Side-chain choices for a minibinder against nucleoside 2-deoxyribosyltransferase

A cysteine on a surface helix is the landmark of this site on nucleoside 2-deoxyribosyltransferase, with a leucine and several basic residues on the preceding turns.

Target sequence: MKIYIAGGVTDVPDSEAQFKRAALKIQCIGHVPVHTLMLPEGLSEQGYMDIAMAMIREVDAIYCLPNWKTSVDAFAEVAYAKKLHWPVFHNIQQIKHRFRF

Starting 80-residue minibinder: SAKAFRRALRALLPELIQDRATFRQLRAELVRAGKPGGPQIIRQIDQELREYPRLMATTRRDLVEVEPFVEAAIARGDPN

Modelled complex:
């Protein structure tokens, strides 16, 4: 499955590494991680958000980093995924249970 | 905000401990499964695991260094 990672970046210590670790965990259990930190710097805020929404429509589920509620962008991303009726996961064990057990 | 950053740093240490345990478990599962592509993922896990002592030490240092900024924010009456 393709799984979008939603999480805060601004005022989050080591935010890039948090996305990297989440992506590696998703990959470890045989799924495809997707997130906006793969994109180049310098895009507009509207551009990042437009691309993020397109990514969310392409994936099958969303994975929330612990800091997601304090990020306006991540909160909006999770709300959009819920509107699409995508499953929302908060830890890797929930994903493993859904698709292996 | 300095207060928000300190809250995030305080949460980060337990998250790093949890992630390290999770990666050790996933690594063991990949070894047992022996599937094609597993060794490449195991090498990536081992690369991440080597960084945890440094990540934890850095986080503890940042908690010490952020405190004056939090104190200054409190003195200004910053609600965050």
């Amino acid at each position: 499955m393709k799984i979008y990672i939603a999480g805060g970046v601004t005022d989050v210590p080591d935010s890039e590494a948090q996305f990297k670790r989440a992506a590696l965990k998703i990959q470890c259990i045989g799924h495809v991680p997707v997130h906006t930190l793969m994109l180049p710097e310098g895009l507009s805020e509207q551009g990042y958000m437009d691309i993020a929404m397109a990514m969310i429509r392409e994936v099958d589920a969303i994975y929330c980093l612990p800091n997601w509620k304090t990020s306006v962008d991540a909160f909006a991303e999770v709300a959009y995924a819920k509107k699409l009726h995508w499953p929302v996961f908060h830890n890797i064990q929930q994903i493993k249970h859904r698709f292996r057990f | 905000s300095a207060k928000a950053f300190r809250r995030a740093l305080r949460a980060l240490l337990p998250e790093l401990i949890q992630d390290r345990a999770t990666f050790r478990q996933l690594r063991a599962e990949l070894v047992r499964a022996g599937k094609p592509g597993g060794p490449q993922i195991i090498r990536q896990i081992d690369q991440e695991l080597r960084e945890y002592p440094r990540l934890m030490a850095t986080t503890r240092r940042d908690l010490v260094e952020v405190e004056p900024f939090v104190e200054a924010a409190i003195a200004r009456g910053d609600p965050n």

That cysteine is target Cys28, and its helix also carries Lys20, Arg21, Leu24 and Lys25. Both binder helices lie against this face, and the first extends to the target's loop residues Pro13 and Pro66. All structures and binding outcomes here are computed predictions, with nothing measured.

1. Introduced into the starting design, F23W produces a predicted loss in binding. Binder Phe23, on helix 1, rests against target Arg21, Leu24 and Lys25, where a ring can cover the leucine and the hydrocarbon stems of the basic residues. Tryptophan may fit that space poorly, but the variant has no reliable pose to check.

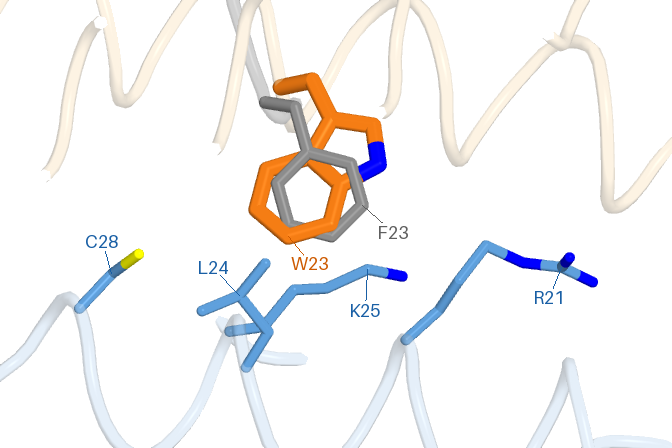
F23W beside target Arg21, Leu24, Lys25 and Cys28, with the old side chain gray, the new one orange and target residues blue. Throughout, dashed lines are the polar contacts of just the one model drawn; the description keeps to bonds found in a majority of the models.

2. With A21E/A75E, the modelled complex stays about as strong as before. Neither binder position, one on each helix, keeps up a contact with the target as alanine or as glutamate, so the new charges apparently find no partner. The starting design remains the running best.

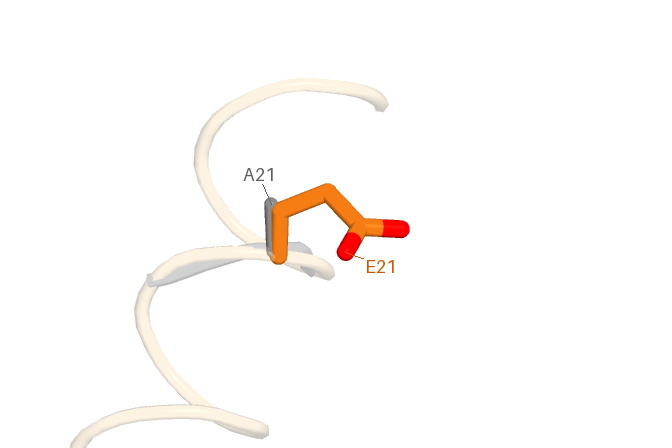
A21E, with no target residue near enough to draw.

3. Against the target, the F5M variant is predicted to perform on par with the running best. Binder Phe5 leans on target Pro13, and methionine does the same, offering another nonpolar surface to the proline ring. Phe5 stays.

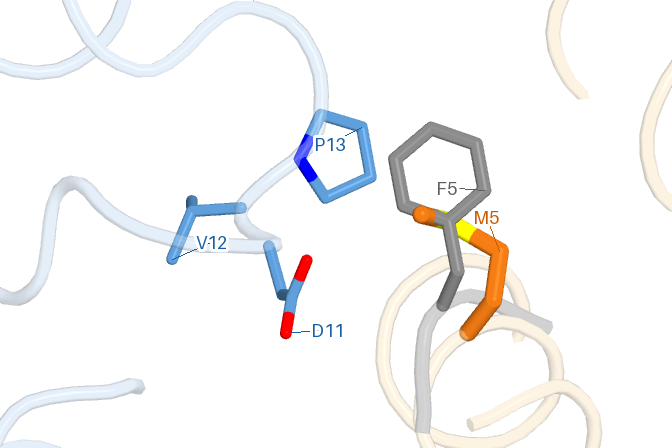
F5M with target Asp11, Val12 and Pro13.

4. When it comes to F5R/L26Q, predicted binding gets far worse. Binder Phe5 covers target Pro13, while binder Leu26 lies against target Lys25 and Cys28. With both made polar, the binder cannot be placed with confidence. Lost hydrophobic contact is a plausible cause, though this pair does not show which substitution matters more.

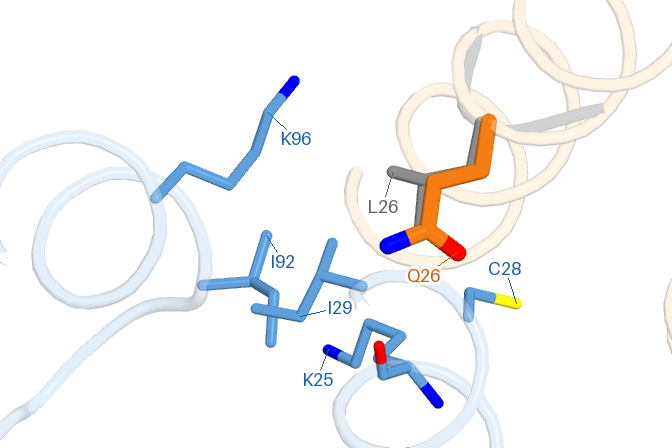
L26Q, laid onto the earlier pose, near target Lys25, Cys28, Ile29, Ile92 and Lys96.

5. T22D/I41L is strongly favorable for predicted binding, and both substitutions enter the running best. Binder Asp22 keeps threonine's contact with target Lys25 and adds a salt bridge to it. On helix 2, Leu41 touches target Cys28 as isoleucine does, while binder Glu48 shifts its packing from target Lys20 to Arg21. The new charge pair is an appealing explanation, but neither substitution is tested alone.

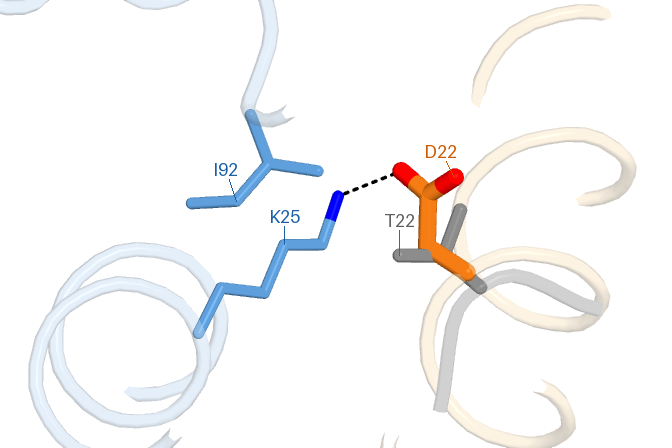
T22D with target Lys25 and Ile92.

6. Introduced into the running best, L16K/L30F produces a loss in computed binding. Binder Leu16 only grazes target Arg21. Lysine there forms a salt bridge with target Asp14 but brings its positive charge close to Arg21. Binder Phe30 keeps leucine's contact with target Cys28, and binder Glu48 loses its packing against Arg21. Repulsion or the bulkier ring could outweigh the added bridge.

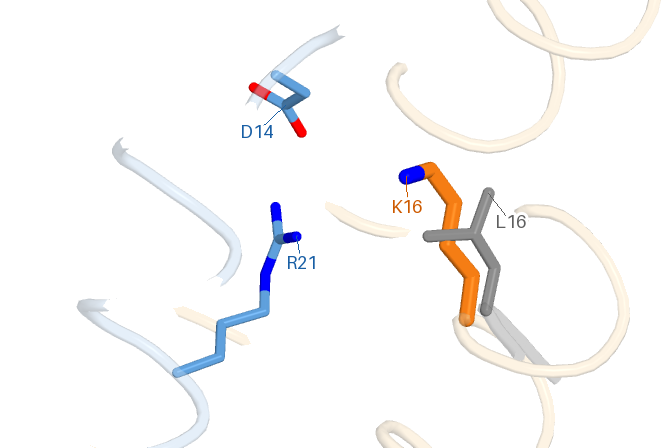
L16K with target Asp14 and Arg21.

7. Owing to F23Q, the modelled complex weakens sharply. The binder gives up the ring that covers target Arg21, Leu24 and Lys25, and no dependable pose emerges with glutamine. This suggests that the ring is useful in this design, but leaves open what the amide does in its place.

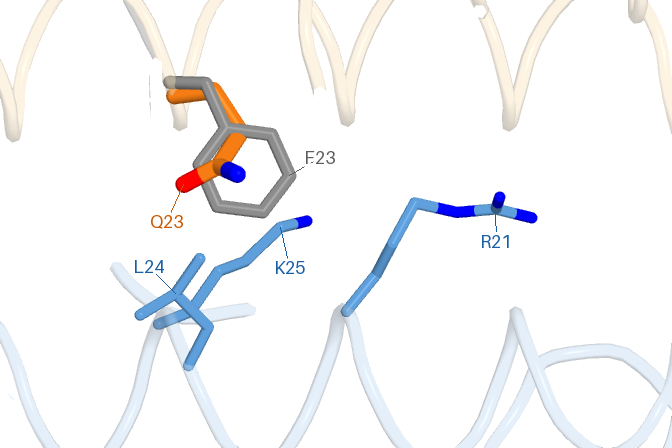
F23Q, laid onto the earlier pose, beside target Arg21, Leu24 and Lys25.

8. The A11I/E48Q variant is predicted to perform better than the running best, and replaces it. Binder Ala11 has no lasting target contact, whereas the larger, branched isoleucine reaches target Pro66 and Asn67. Binder Gln48 lies against target Arg21 as glutamate does, without the charge. The added loop contact may account for the gain, although the two effects are not separated.

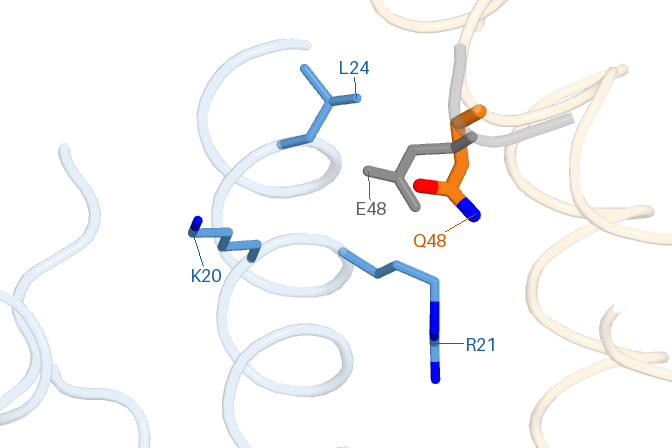
E48Q with target Lys20, Arg21 and Leu24.

9. Now, with E15L/D22Q, predicted binding gets much worse. Binder Leu15 keeps the contact with target Pro66 and adds Gln18. Binder Gln22 still touches target Lys25, but trades the salt bridge for a hydrogen bond and loses contact with target Ile92. A hydrogen bond from binder Gln25 to target Gln93 also disappears. Together with variant 5, this points to an acid at position 22, though both comparisons include a second substitution.

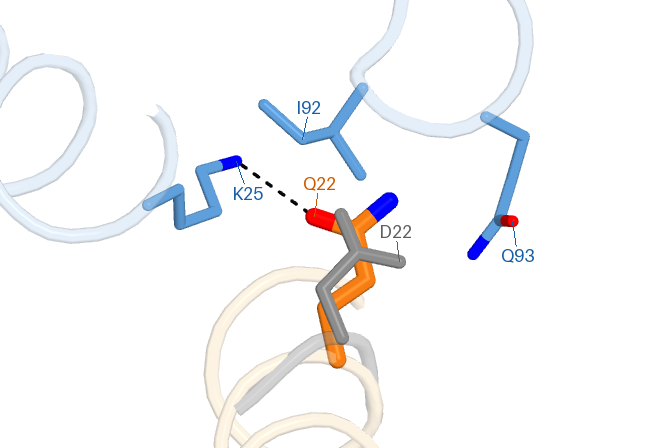
D22Q with target Lys25, Ile92 and Gln93.

10. D19Y/F23M is highly unfavorable for predicted binding. Binder Asp19 forms salt bridges with target Arg21 and Lys25, which neutral tyrosine cannot make, and methionine replaces the neighboring Phe23 ring with a flexible chain. The variant has no trustworthy pose, and either substitution or both could be responsible.

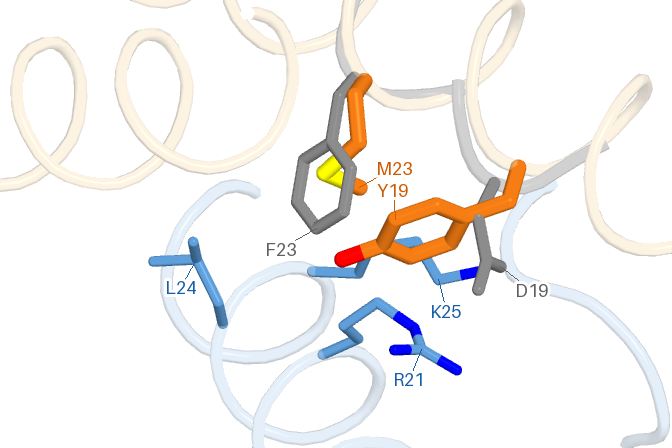
D19Y/F23M, laid onto the earlier pose, near target Arg21, Leu24 and Lys25.

11. Introduced into the running best, A8K produces a predicted loss in binding. The small binder Ala8 sits against target Pro13. Lysine instead hydrogen-bonds to the backbone of target Asp11, and binder Ile11 comes away from target Pro66. One polar bond seems a poor exchange for two proline contacts.

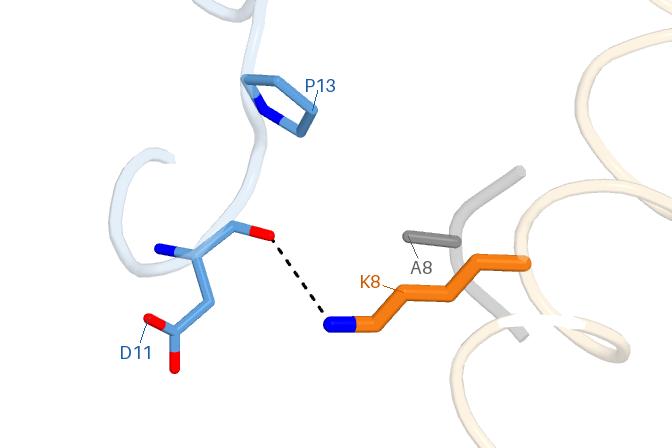
A8K with target Asp11 and Pro13.

12. Owing to E15A, the modelled complex strengthens, and the substitution is carried forward. Binder position 15 touches target Pro66 with either side chain, so the contacts do not explain the gain. Possibly alanine meets the proline without the cost of drawing a carboxylate away from water.

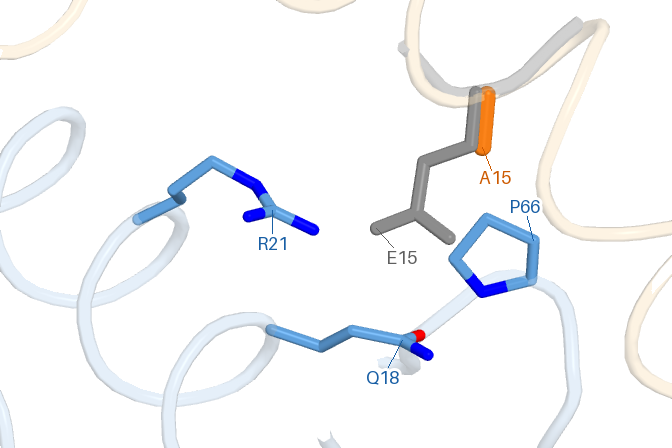
E15A with target Gln18, Arg21 and Pro66.

13. Against the target, the F23D variant is expected to perform on par with the running best, and is not kept. Aspartate gives up the ring's contacts with target Arg21 and Leu24 and only brushes Lys25. Meanwhile, binder Ile45 settles against Leu24 and binder Tyr52 against Arg21. Helix 2 may be compensating, so the ring appears dispensable in this background despite the earlier losses at this position.

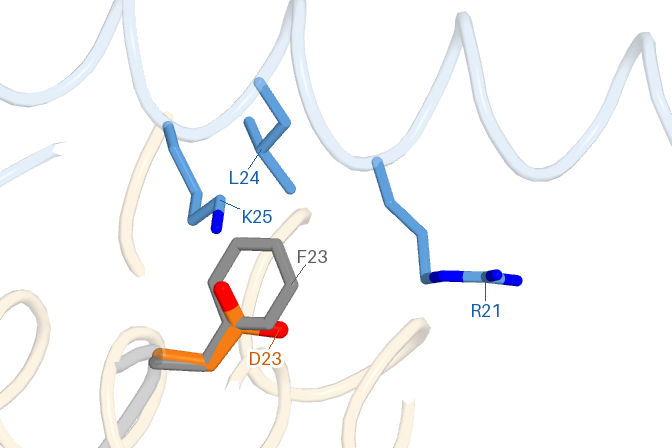
F23D with target Arg21, Leu24 and Lys25.

14. When it comes to S1Y, computed binding gets far worse. Ser1, at the binder's N-terminus, makes a backbone hydrogen bond with target Asp11. Tyrosine holds no stable contact, and binder Gln48 loses its packing against target Arg21. The bulky ring may unsettle the terminus and shift how the binder sits.

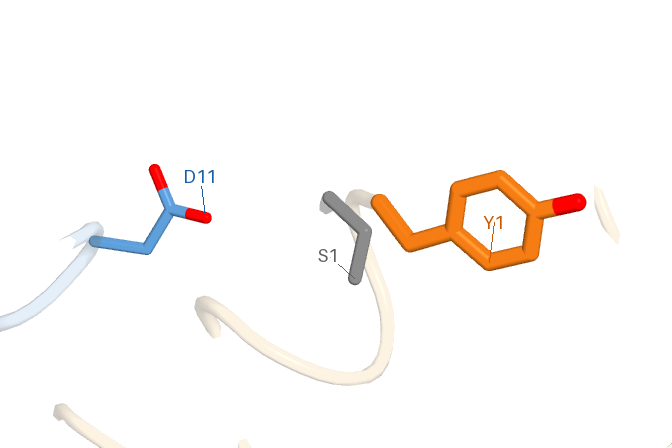
S1Y with target Asp11.

15. L26D is unfavorable for predicted binding. Binder Asp26 still touches target Cys28 and gains a salt bridge to Lys96, but loses leucine's packing against Lys25. A nonpolar side chain probably suits the cysteine and the lysine stem better, which also fits variant 4.

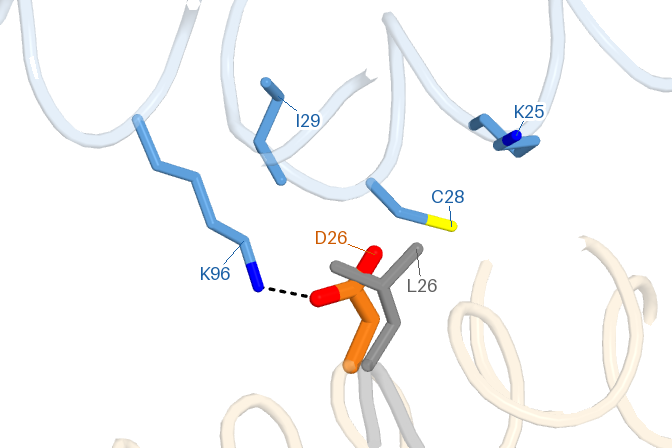
L26D with target Lys25, Cys28, Ile29 and Lys96.

16. Introduced into the running best, F5R/K35L produces no net change in predicted binding, and is set aside. Binder Arg5 retains only a glancing contact with target Pro13, binder loop position 35 stays clear of the target, and binder Tyr52 gains contact with target Arg21. Tolerance of arginine here makes L26Q the likelier cause of the loss in variant 4, although the backgrounds differ.

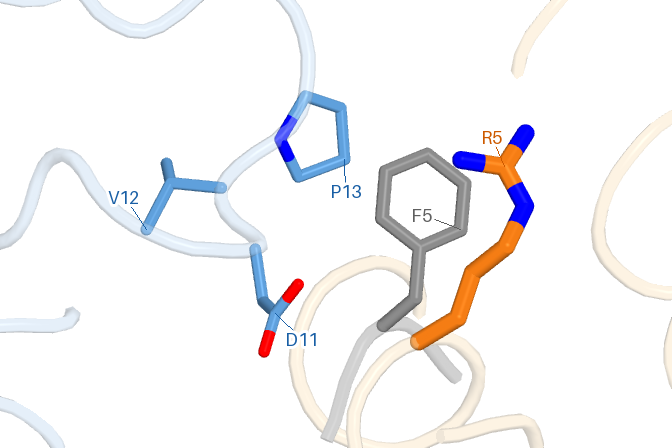
F5R with target Asp11, Val12 and Pro13.

17. With L12N, the modelled complex holds about as well as before. Binder Leu12 rests on target Pro13 and Gln18, while asparagine hydrogen-bonds to the Pro13 backbone and to target Gln18 and Asn67. Binder Asp19 also gains packing against target Lys25. The new bonds may just repay the lost nonpolar contact and the cost of shedding water. Leu12 stays.

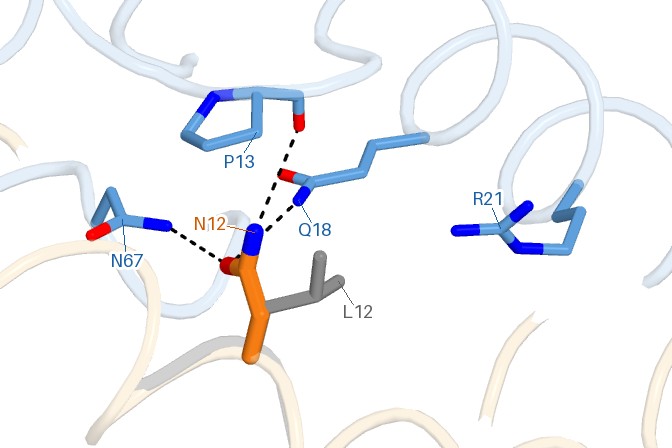
L12N with target Pro13, Gln18, Arg21 and Asn67.

18. The Y52I variant is predicted to perform better than the running best, and takes its place. On binder helix 2, Tyr52 hardly reaches target Arg21, whereas isoleucine nestles against it. Binder Asp19 also gains packing there, while binder Leu9 and Leu12 leave target Pro13. A closer fit around the arginine seems to outweigh those losses.

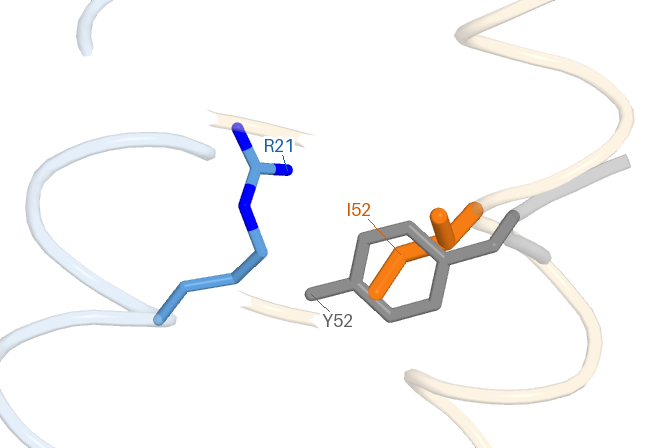
Y52I with target Arg21.

The best design overall carries A11I/E15A/T22D/I41L/E48Q/Y52I. It is predicted to bind far better than the start, with a confidently modelled interface.

Final sequence: SAKAFRRALRILLPALIQDRADFRQLRAELVRAGKPGGPQLIRQIDQQLREIPRLMATTRRDLVEVEPFVEAAIARGDPN

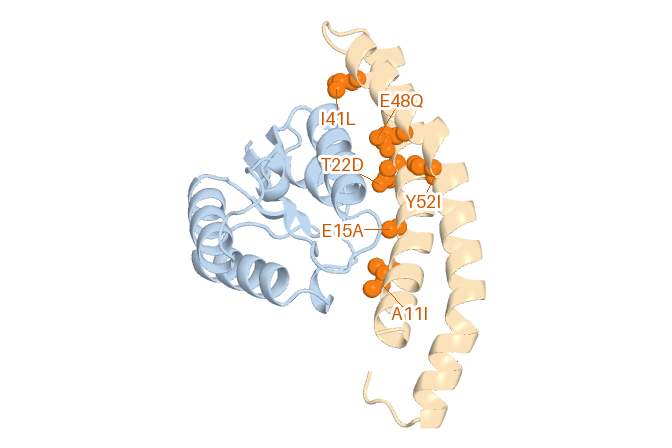
The whole final complex, with the target pale blue, the binder pale orange and side chains that differ from the start as orange spheres.

For this target, the predictions favor acids facing the basic residues and nonpolar side chains around the cysteine. Binder Asp19 pairs with target Arg21 and Lys25, Asp22 with Lys25, and Glu29 with Lys96. Binder Leu26, Leu30, Leu41 and Ile45 surround target Cys28, while binder Phe23, Gln48 and Ile52 cover target Arg21. Phenylalanine is the safest choice at position 23, though aspartate matches it in one background. Toward the target's loops, the favored binder has alanines at 8 and 15, serine at 1 and, on the evidence of a paired substitution, isoleucine at 11. Positions 5 and 12 are more forgiving.

The predictions argue against tyrosine at binder position 1, lysine at 8, tryptophan or glutamine at 23 and polar residues at 26. Less directly, they discourage removing the acids at 19 and 22 or placing a positive charge beside target Arg21. An extra hydrogen bond or salt bridge is not expected to help by default, especially where it displaces existing packing.